An arginine on a helix of holo-[acyl-carrier-protein] synthase marks this site, where both chains of an antibody Fv meet it. Every structure and binding effect here is a prediction, and none of these binders has been made or tested.

Target sequence: MAIVGIGTDIVEIGRIEAVVSRSGDRLARRILSPDEWRQYQQHNQLVRFLAKRFAVKEAASKALGTGIRDGLAFTQFEVCNDALGKPSLRLFDQAVVLANRLGVTGMHVTLADERHYACATVIFER

Starting design: VH: QITLKESGPTLVKPTQTLTLTCTVSGFSLTSSNINWIRQPPGKALEWLGVIFKSGLKLYNAAFMSRLTITKDNSKNQVVLTMNNMDPVDTATYYCARSKTTDNNGLEVYWGQGTLVTVSS VL: DIQMTQSPSSLSASVGDRVTITCKASQDIYFDLAWYQQKPGKAPKLLIYDASTRATGVPDRFSGSGYGTDFTFTISSLQPEDIATYFCQQLWGETLTFGQGTKLEIK

Computed backbone of the complex, before any changes:
Amino acid sequence: MAIVGIGTDIVEIGRIEAVVSRSGDRLARRILSPDEWRQYQQHNQLVRFLAKRFAVKEAASKALGTGIRDGLAFTQFEVCNDALGKPSLRLFDQAVVLANRLGVTGMHVTLADERHYACATVIFER
Amino acid sequence: QITLKESGPTLVKPTQTLTLTCTVSGFSLTSSNINWIRQPPGKALEWLGVIFKSGLKLYNAAFMSRLTITKDNSKNQVVLTMNNMDPVDTATYYCARSKTTDNNGLEVYWGQGTLVTVSS
Amino acid sequence: DIQMTQSPSSLSASVGDRVTITCKASQDIYFDLAWYQQKPGKAPKLLIYDASTRATGVPDRFSGSGYGTDFTFTISSLQPEDIATYFCQQLWGETLTFGQGTKLEIK
């Protein structure tokens, strides 16, 4: 077993708030999967929900080695939680292609936030 | 049809206060954000600030101490006030509407602009 | 504030040429980058937003690409009516900032 990708991202929550103030739901619609969109619409801390998803998906794209480019998009990642609230990832489309190219068999996600920042780390292993 | 029209004085003396009014039609100020941008002759655009559909405001830090943006939704007017004008503030001033569309696109509409000259 | 550095400052090209203009952000702005066209004596017109999405009614010869700090605007086949100054604008920061512009001329 070996780590084949690692990525981290730190997002200032105030910047997400400014983007939401300018454009309403445009950021959310660009970055959230359909299931995440439904969660978002029911969530009472919209800006923090977005900041966390944004950080995870940025970290994941870095862990795949490309970042958001070459057909990789935010909606190709979905953050899921188990019954205990532990985060995990589902991949779709080009994200699956890249993960398969690296031989990924395991994915690990962690998330933290403070007053001003959200941070995520994603590890892919084979 | 969507229109924005900037109105106010075209000549202002140094130290005076500039007041410009952006009058809008074809949309509601409760559904759109209104930006103020200026362009000195032959130079780059400078964003001055925005008043959001909610009434919240953000200002460019370089102008924050002398800039105020207000609106009256019922009059379809957004007002820019800039204190202590200086000849370097000579520019064409624009108001611009930005809105996220129903299909998640961005629309931006600009007024024609008004040239404000600051000189003795 | 996030500075946007645009290059070149001016450009001459022939009808039918491919034209490329770049913008570099002083910090990560992810995809929050727009491109504007401004013809002499007129207000700017939005061409591209979210780095690569064409605004409604914009011909497909106009395109944008990039993510993070480095962005590219391309006209695939220059037309006579494309004489204008082109600006990038970042929308990620609290203060929105523009590039200095690229003046495009037909030679």

Binder residues carry H: for heavy chain or L: for light chain, and target residues have no prefix. Numbering is sequential along each chain. The baseline is the best design so far.

## Variant 1

Problem: What follows from changing L:glutamine 27 to aspartate in CDR-L1?

Solution: Predicted affinity holds level. Neither side chain makes a lasting target contact here, so the new charge appears to have no partner. The starting design remains the baseline.

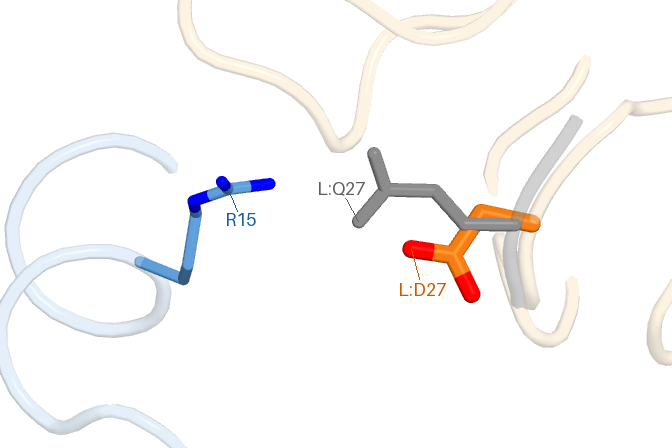
L:glutamine 27 to aspartate, with the old side chain gray, the new one orange and target Arg15 blue. In every panel, a dashed line is a polar contact in that particular model; only those that persist from model to model count as bonds in the text.

## Variant 2

Problem: How do H:leucine 58 to glycine (CDR-H2), L:aspartate 50 to arginine (CDR-L2) and L:leucine 91 to serine (CDR-L3) fare together?

Solution: Predicted affinity decreases sharply, and the complex cannot be modelled reliably. The leucines only graze the target, whereas L:Asp50 forms salt bridges with Arg26 and Arg30. An arginine there would probably repel both, although its effect is not isolated. All three substitutions are dropped.

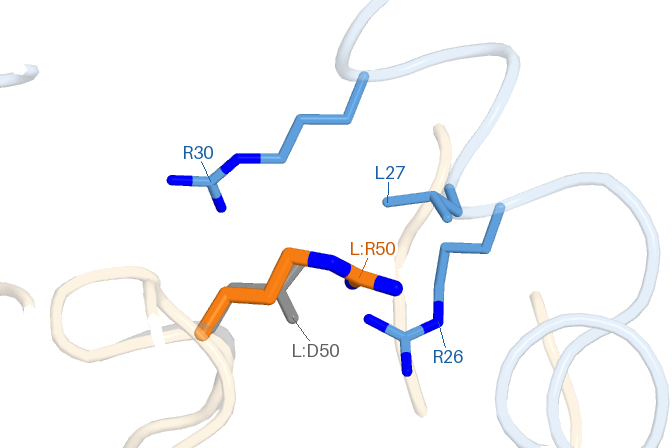
L:aspartate 50 to arginine, overlaid on the earlier pose, with Arg26, Leu27 and Arg30.

## Variant 3

Problem: What does H:leucine 56 to arginine do in CDR-H2?

Solution: Predicted affinity increases, and H:Arg56 joins the baseline. Leucine has no stable partner, but the longer, polar arginine hydrogen-bonds to Ser21. This seems to outweigh losing the bond from H:Asn104 to the Arg26 backbone and the salt bridge from L:Asp50 to Arg30.

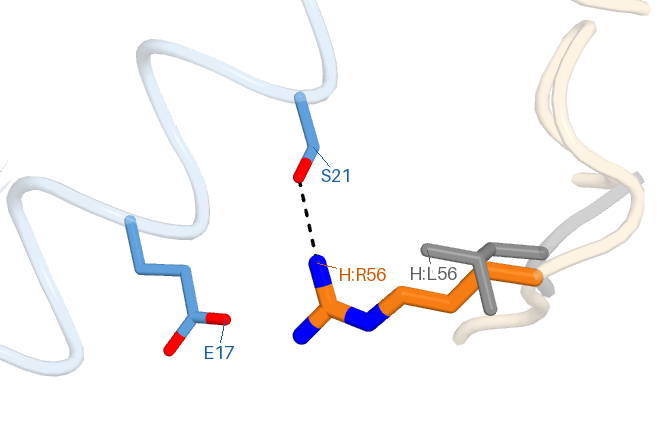
H:leucine 56 to arginine, with Glu17 and Ser21.

## Variant 4

Problem: What comes of H:serine 98 to threonine in CDR-H3?

Solution: Predicted affinity is essentially unchanged, and the baseline stands. Threonine adds a methyl group, but neither residue steadily engages the target.

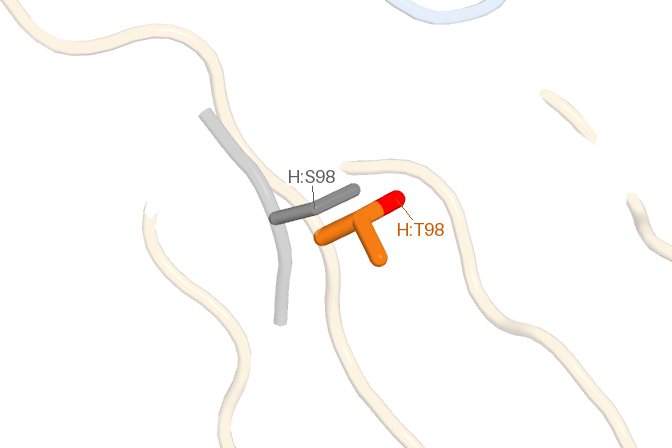
H:serine 98 to threonine, with no target residue near enough to draw.

## Variant 5

Problem: How does the design respond to H:isoleucine 34 to valine in CDR-H1?

Solution: Predicted affinity increases, so H:Val34 is kept. Neither residue has a persistent target contact, which suggests that the smaller side chain acts indirectly. H:Asn104 regains its bond to the Arg26 backbone, and L:Asp50 packs against Arg30 and recovers that salt bridge. H:Thr100 loses its bond to the Ser23 backbone.

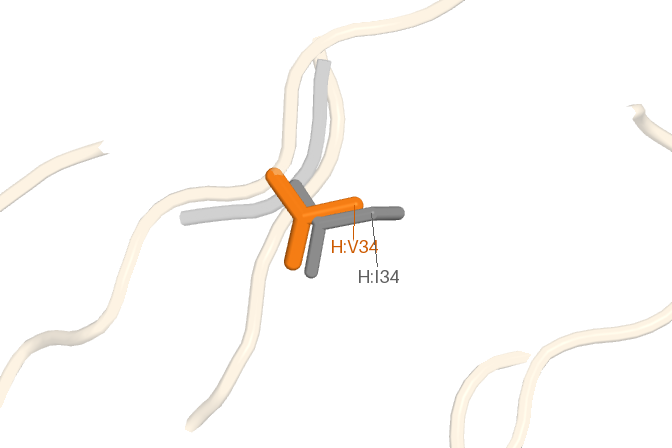
H:isoleucine 34 to valine, with no target residue in range.

## Variant 6

Problem: What does H:serine 98 to threonine do now that H:Val34 is present?

Solution: This time predicted affinity decreases, and serine stays. The position still lacks a steady contact. A hydrogen bond that the baseline now makes between L:Gln27 and Arg15 disappears, but no local contact explains the result.

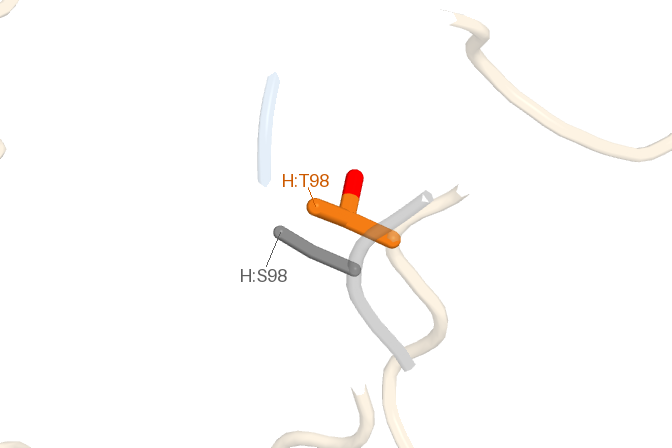
H:serine 98 to threonine, again with no target residue close enough to show.

## Variant 7

Problem: What is the effect of H:asparagine 104 to glutamine in CDR-H3?

Solution: Predicted affinity decreases, so the baseline keeps asparagine. H:Asn104 hydrogen-bonds to Arg26 and rests against both Arg26 and Arg29, while glutamine retains only the Arg29 packing. The extra methylene probably carries the amide out of position. Contacts elsewhere are both gained and lost.

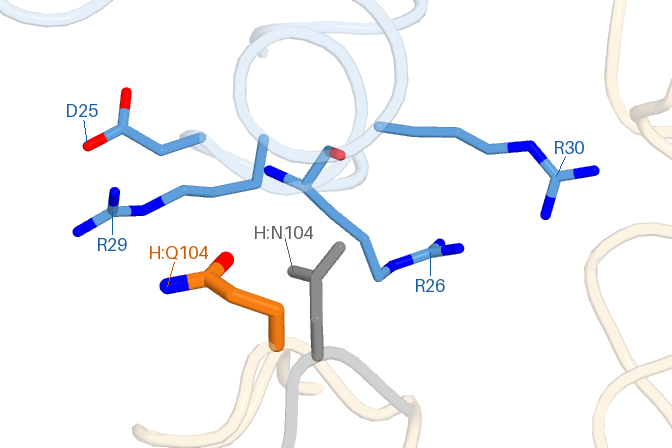
H:asparagine 104 to glutamine, with Asp25, Arg26, Arg29 and Arg30.

## Variant 8

Problem: What happens with H:lysine 99 to leucine in CDR-H3?

Solution: The substitution decreases predicted affinity and is set aside. Lysine has no steady contact, and leucine merely brushes Arg22, Ser23 and Arg26. Arg26 trades contacts with H:Thr100 and H:Asn104 for new ones with H:Leu106, L:Asp32 and L:Asp50, apparently a poorer arrangement.

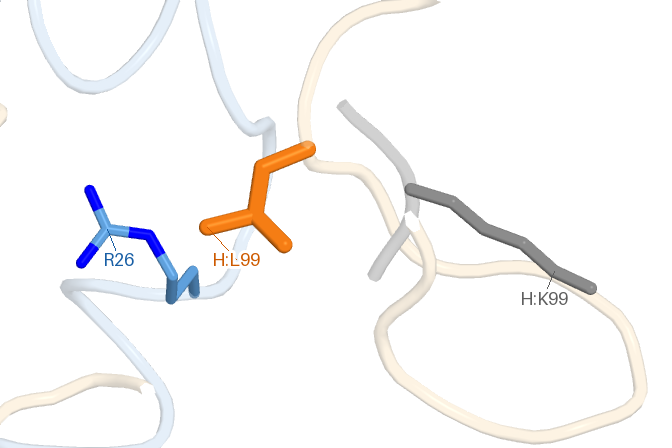
H:lysine 99 to leucine, with Arg26.

## Variant 9

Problem: How does L:phenylalanine 31 to alanine fare in CDR-L1?

Solution: Predicted affinity decreases greatly. The ring lies against Leu27, Arg30 and Phe74, whereas alanine scarcely reaches Arg30. Lost nonpolar packing is the likely cause, and a new salt bridge from H:Arg56 to Glu17 does not make up for it. L:Phe31 stays.

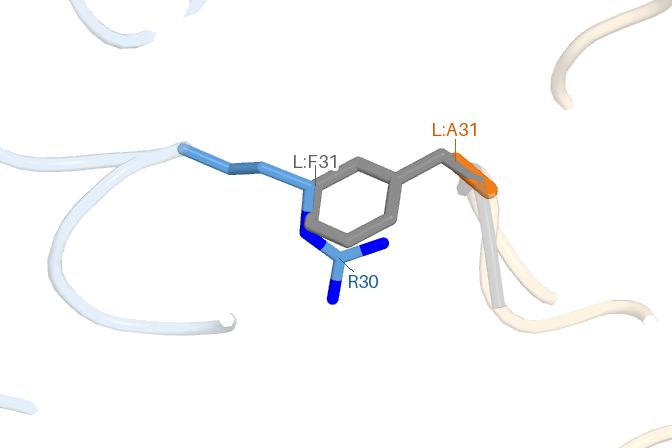
L:phenylalanine 31 to alanine beside Arg30, with the old binder overlaid on the new pose.

## Variant 10

Problem: What results from combining H:glycine 105 to threonine (CDR-H3), L:tyrosine 30 to glutamate (CDR-L1) and L:glutamate 94 to glutamine (CDR-L3)?

Solution: Predicted affinity decreases steeply, and none is kept. L:Tyr30 hydrogen-bonds to Asp9 and packs against Phe54 and Glu58. Glutamate keeps only the Phe54 packing and puts a negative charge beside Glu58, so repulsion is plausible. The blame cannot be assigned, however, because H:Thr105 also loses a faint Arg26 contact and L:Gln94 gains a backbone bond to Arg22.

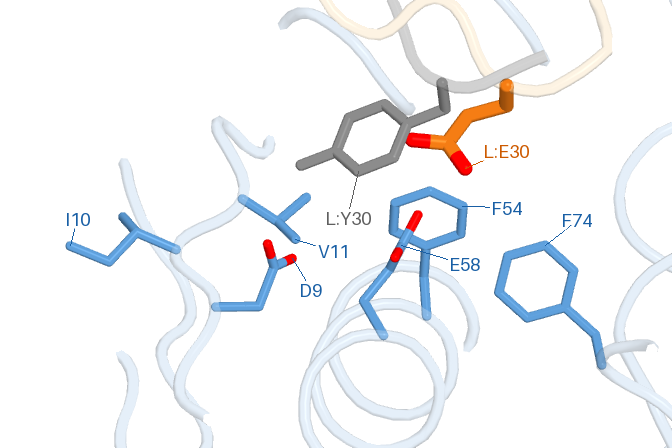
L:tyrosine 30 to glutamate, with target residues including Asp9, Phe54 and Glu58.

## Variant 11

Problem: What does L:glycine 93 to glutamate do in CDR-L3?

Solution: Predicted affinity decreases, leaving the baseline as it is. The glycine backbone hydrogen-bonds to Arg22, but glutamate only skims Arg15 and Arg22. Bonds from L:Leu91 to Arg22, H:Arg56 to Ser21 and L:Gln27 to Arg15 also go, although L:Glu94 gains one to Arg22. A long, charged side chain may shift this loop.

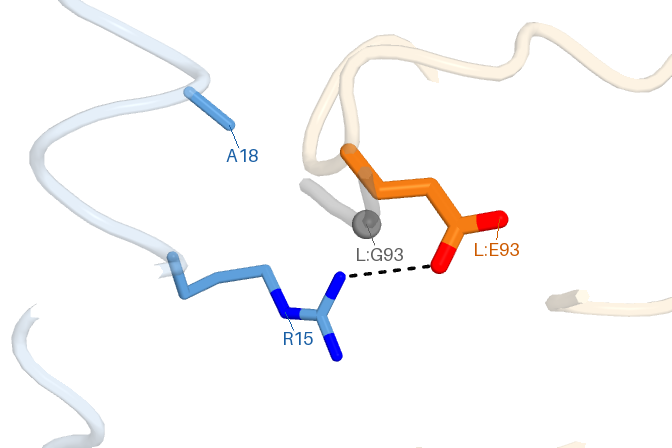
L:glycine 93 to glutamate, with Arg15 and Ala18.

## Variant 12

Problem: How do L:phenylalanine 31 to tyrosine, L:aspartate 50 to leucine and L:glycine 93 to tyrosine, one in each light-chain CDR, act together?

Solution: Predicted affinity decreases by a wide margin, and no dependable binding geometry emerges. A hydroxyl may fit poorly where L:Phe31 meets Leu27 and Phe74, leucine cannot form the salt bridges to Arg26 and Arg30, and a bulky L:Tyr93 may disturb the backbone bond to Arg22. Any of these could contribute, and all three substitutions are discarded.

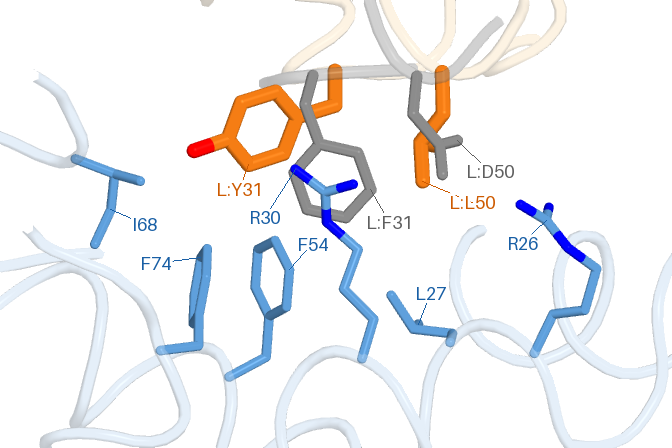
L:aspartate 50 to leucine and L:phenylalanine 31 to tyrosine, overlaid on the earlier pose, with residues including Arg26, Leu27, Arg30 and Phe74.

## Variant 13

Problem: What comes of combining H:serine 98 to threonine (CDR-H3), L:aspartate 32 to leucine (CDR-L1) and L:glycine 93 to serine (CDR-L3)?

Solution: Predicted affinity increases, and all three enter the baseline. L:Leu32 packs against Val19, which aspartate hardly reaches. L:Ser93 preserves the backbone bond to Arg22, and L:Glu94 gains one as L:Leu91 loses its own. H:Thr98 still has no steady contact. Matching leucine to the nonpolar valine is an appealing explanation, but no variant tests it alone.

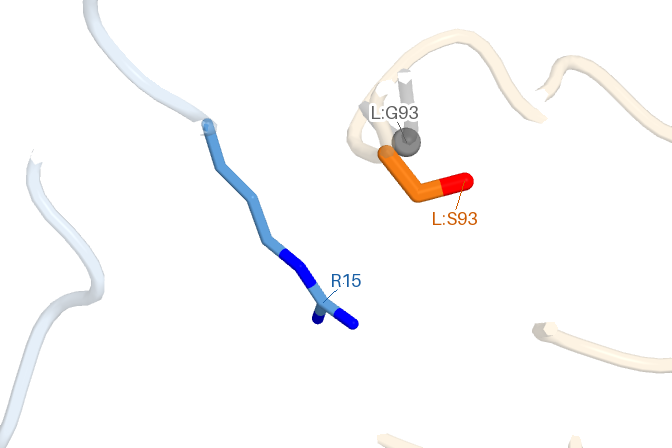
L:glycine 93 to serine, with Arg15.

## Variant 14

Problem: What is the effect of L:glutamate 94 to leucine in CDR-L3?

Solution: Predicted affinity stays about the same, and glutamate remains. Leucine removes a negative charge near Glu12, with no evident net benefit. Both residues bond to Arg22 through their backbone, which may explain the tolerance.

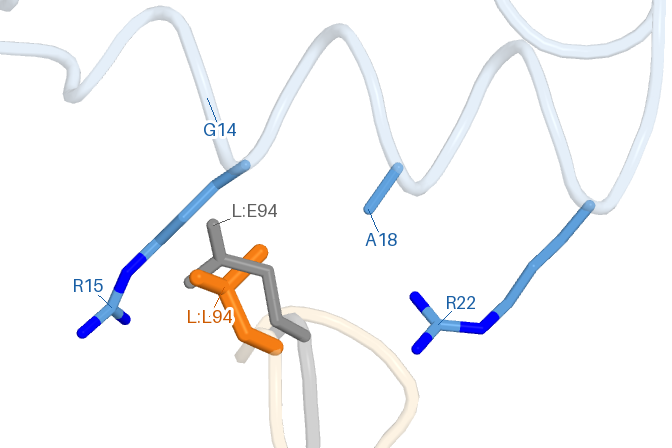
L:glutamate 94 to leucine, with Gly14, Arg15, Ala18 and Arg22.

## Variant 15

Problem: How does L:tryptophan 92 to tyrosine fare in CDR-L3?

Solution: There is little change in predicted affinity, and the baseline keeps tryptophan. Its broad ring covers Val11, Arg15, Ile16, Val19 and Phe54, while tyrosine retains only Arg15. L:Leu32 also loses its Val19 packing as L:Ser93 settles against Arg15. The contacts do not explain why this costs so little.

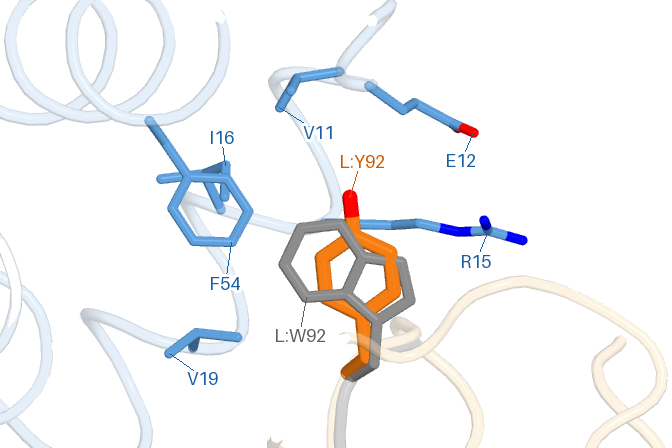
L:tryptophan 92 to tyrosine, with Val11, Glu12, Arg15, Ile16, Val19 and Phe54.

## Variant 16

Problem: What follows from L:phenylalanine 31 to threonine in CDR-L1?

Solution: Predicted affinity decreases, so phenylalanine is retained. Threonine hydrogen-bonds to Arg30 but gives up the ring's packing. L:Tyr30 takes over Leu27 and Phe74 while losing Asp9 and Glu58. As with alanine, a small side chain seems unable to cover this patch.

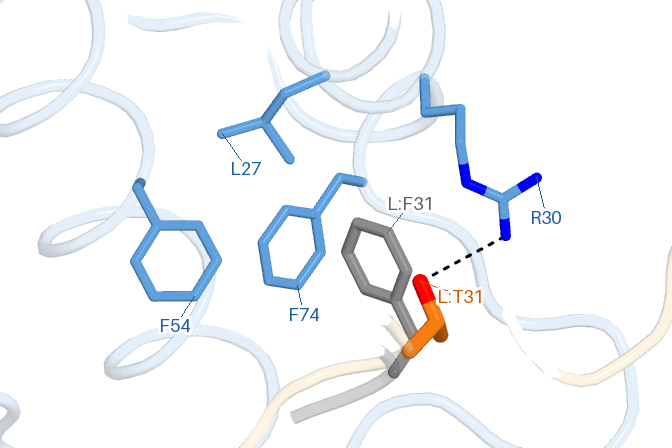
L:phenylalanine 31 to threonine, with Leu27, Arg30, Phe54 and Phe74.

## Variant 17

Problem: What happens with H:arginine 56 to lysine in CDR-H2?

Solution: Predicted affinity is much as before, and arginine stays. Lysine exchanges the Ser21 hydrogen bond for a salt bridge with Glu17, suggesting that either long, basic side chain can find a partner on this helix.

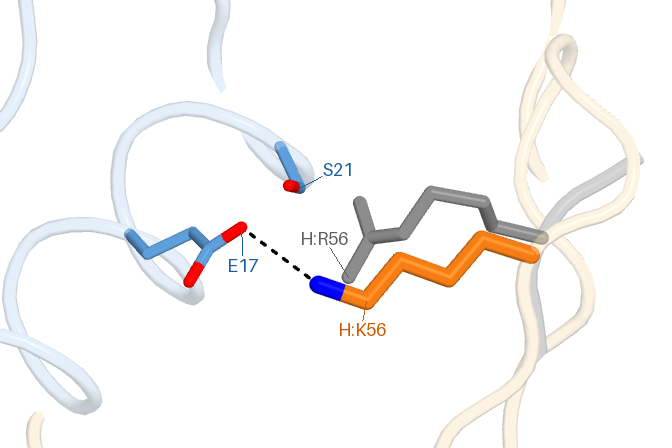
H:arginine 56 to lysine, with Glu17 and Ser21.

## What the target wants

The best design is variant 13, with predicted affinity far above that of the start. It carries H:Val34, H:Arg56, H:Thr98, L:Leu32 and L:Ser93, and its interface is modelled with confidence.

Final design: VH: QITLKESGPTLVKPTQTLTLTCTVSGFSLTSSNVNWIRQPPGKALEWLGVIFKSGRKLYNAAFMSRLTITKDNSKNQVVLTMNNMDPVDTATYYCARTKTTDNNGLEVYWGQGTLVTVSS VL: DIQMTQSPSSLSASVGDRVTITCKASQDIYFLLAWYQQKPGKAPKLLIYDASTRATGVPDRFSGSGYGTDFTFTISSLQPEDIATYFCQQLWSETLTFGQGTKLEIK

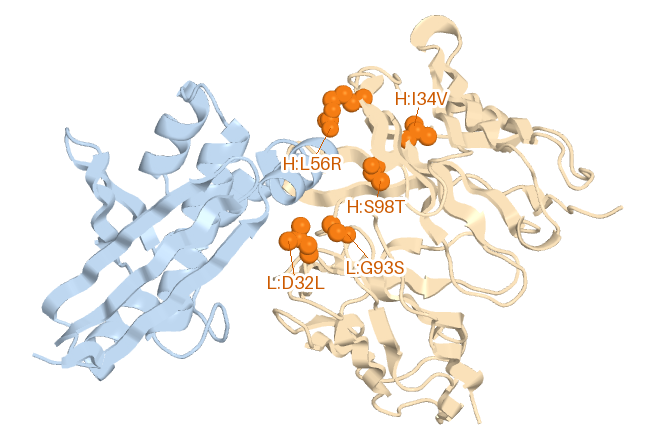
The whole final complex, with the target pale blue, the binder pale orange and the side chains that differ from the start as orange spheres.

The predictions favor a binder that covers the target's nonpolar patches and gives its arginines polar partners. The clearest preference is for L:Phe31 against Leu27, Arg30 and Phe74. Single substitutions also support H:Asn104 beside Arg26, a long basic residue at H:56, and, probably indirectly, H:Val34. Combined substitutions point less firmly to L:Tyr30 near Glu58, L:Leu32 on Val19 and an acidic L:50 facing Arg26.

Arg22 is held by backbone bonds from L:Ser93 and L:Glu94, and a small residue seems to suit L:93. H:Asn33, H:Phe52 and L:Leu96 also meet Arg22, and framework L:Tyr67 meets Glu58, Ile68 and Phe74, but these positions are never varied. L:Trp92 packs broadly yet can give way to tyrosine, and L:94 accepts leucine.

The predictions argue against shrinking L:Phe31, lengthening H:Asn104, and placing leucine at H:99 or glutamate at L:93. More tentatively, they disfavor a negative charge at L:30 and a positive one at L:50, where each would face a like charge on the target.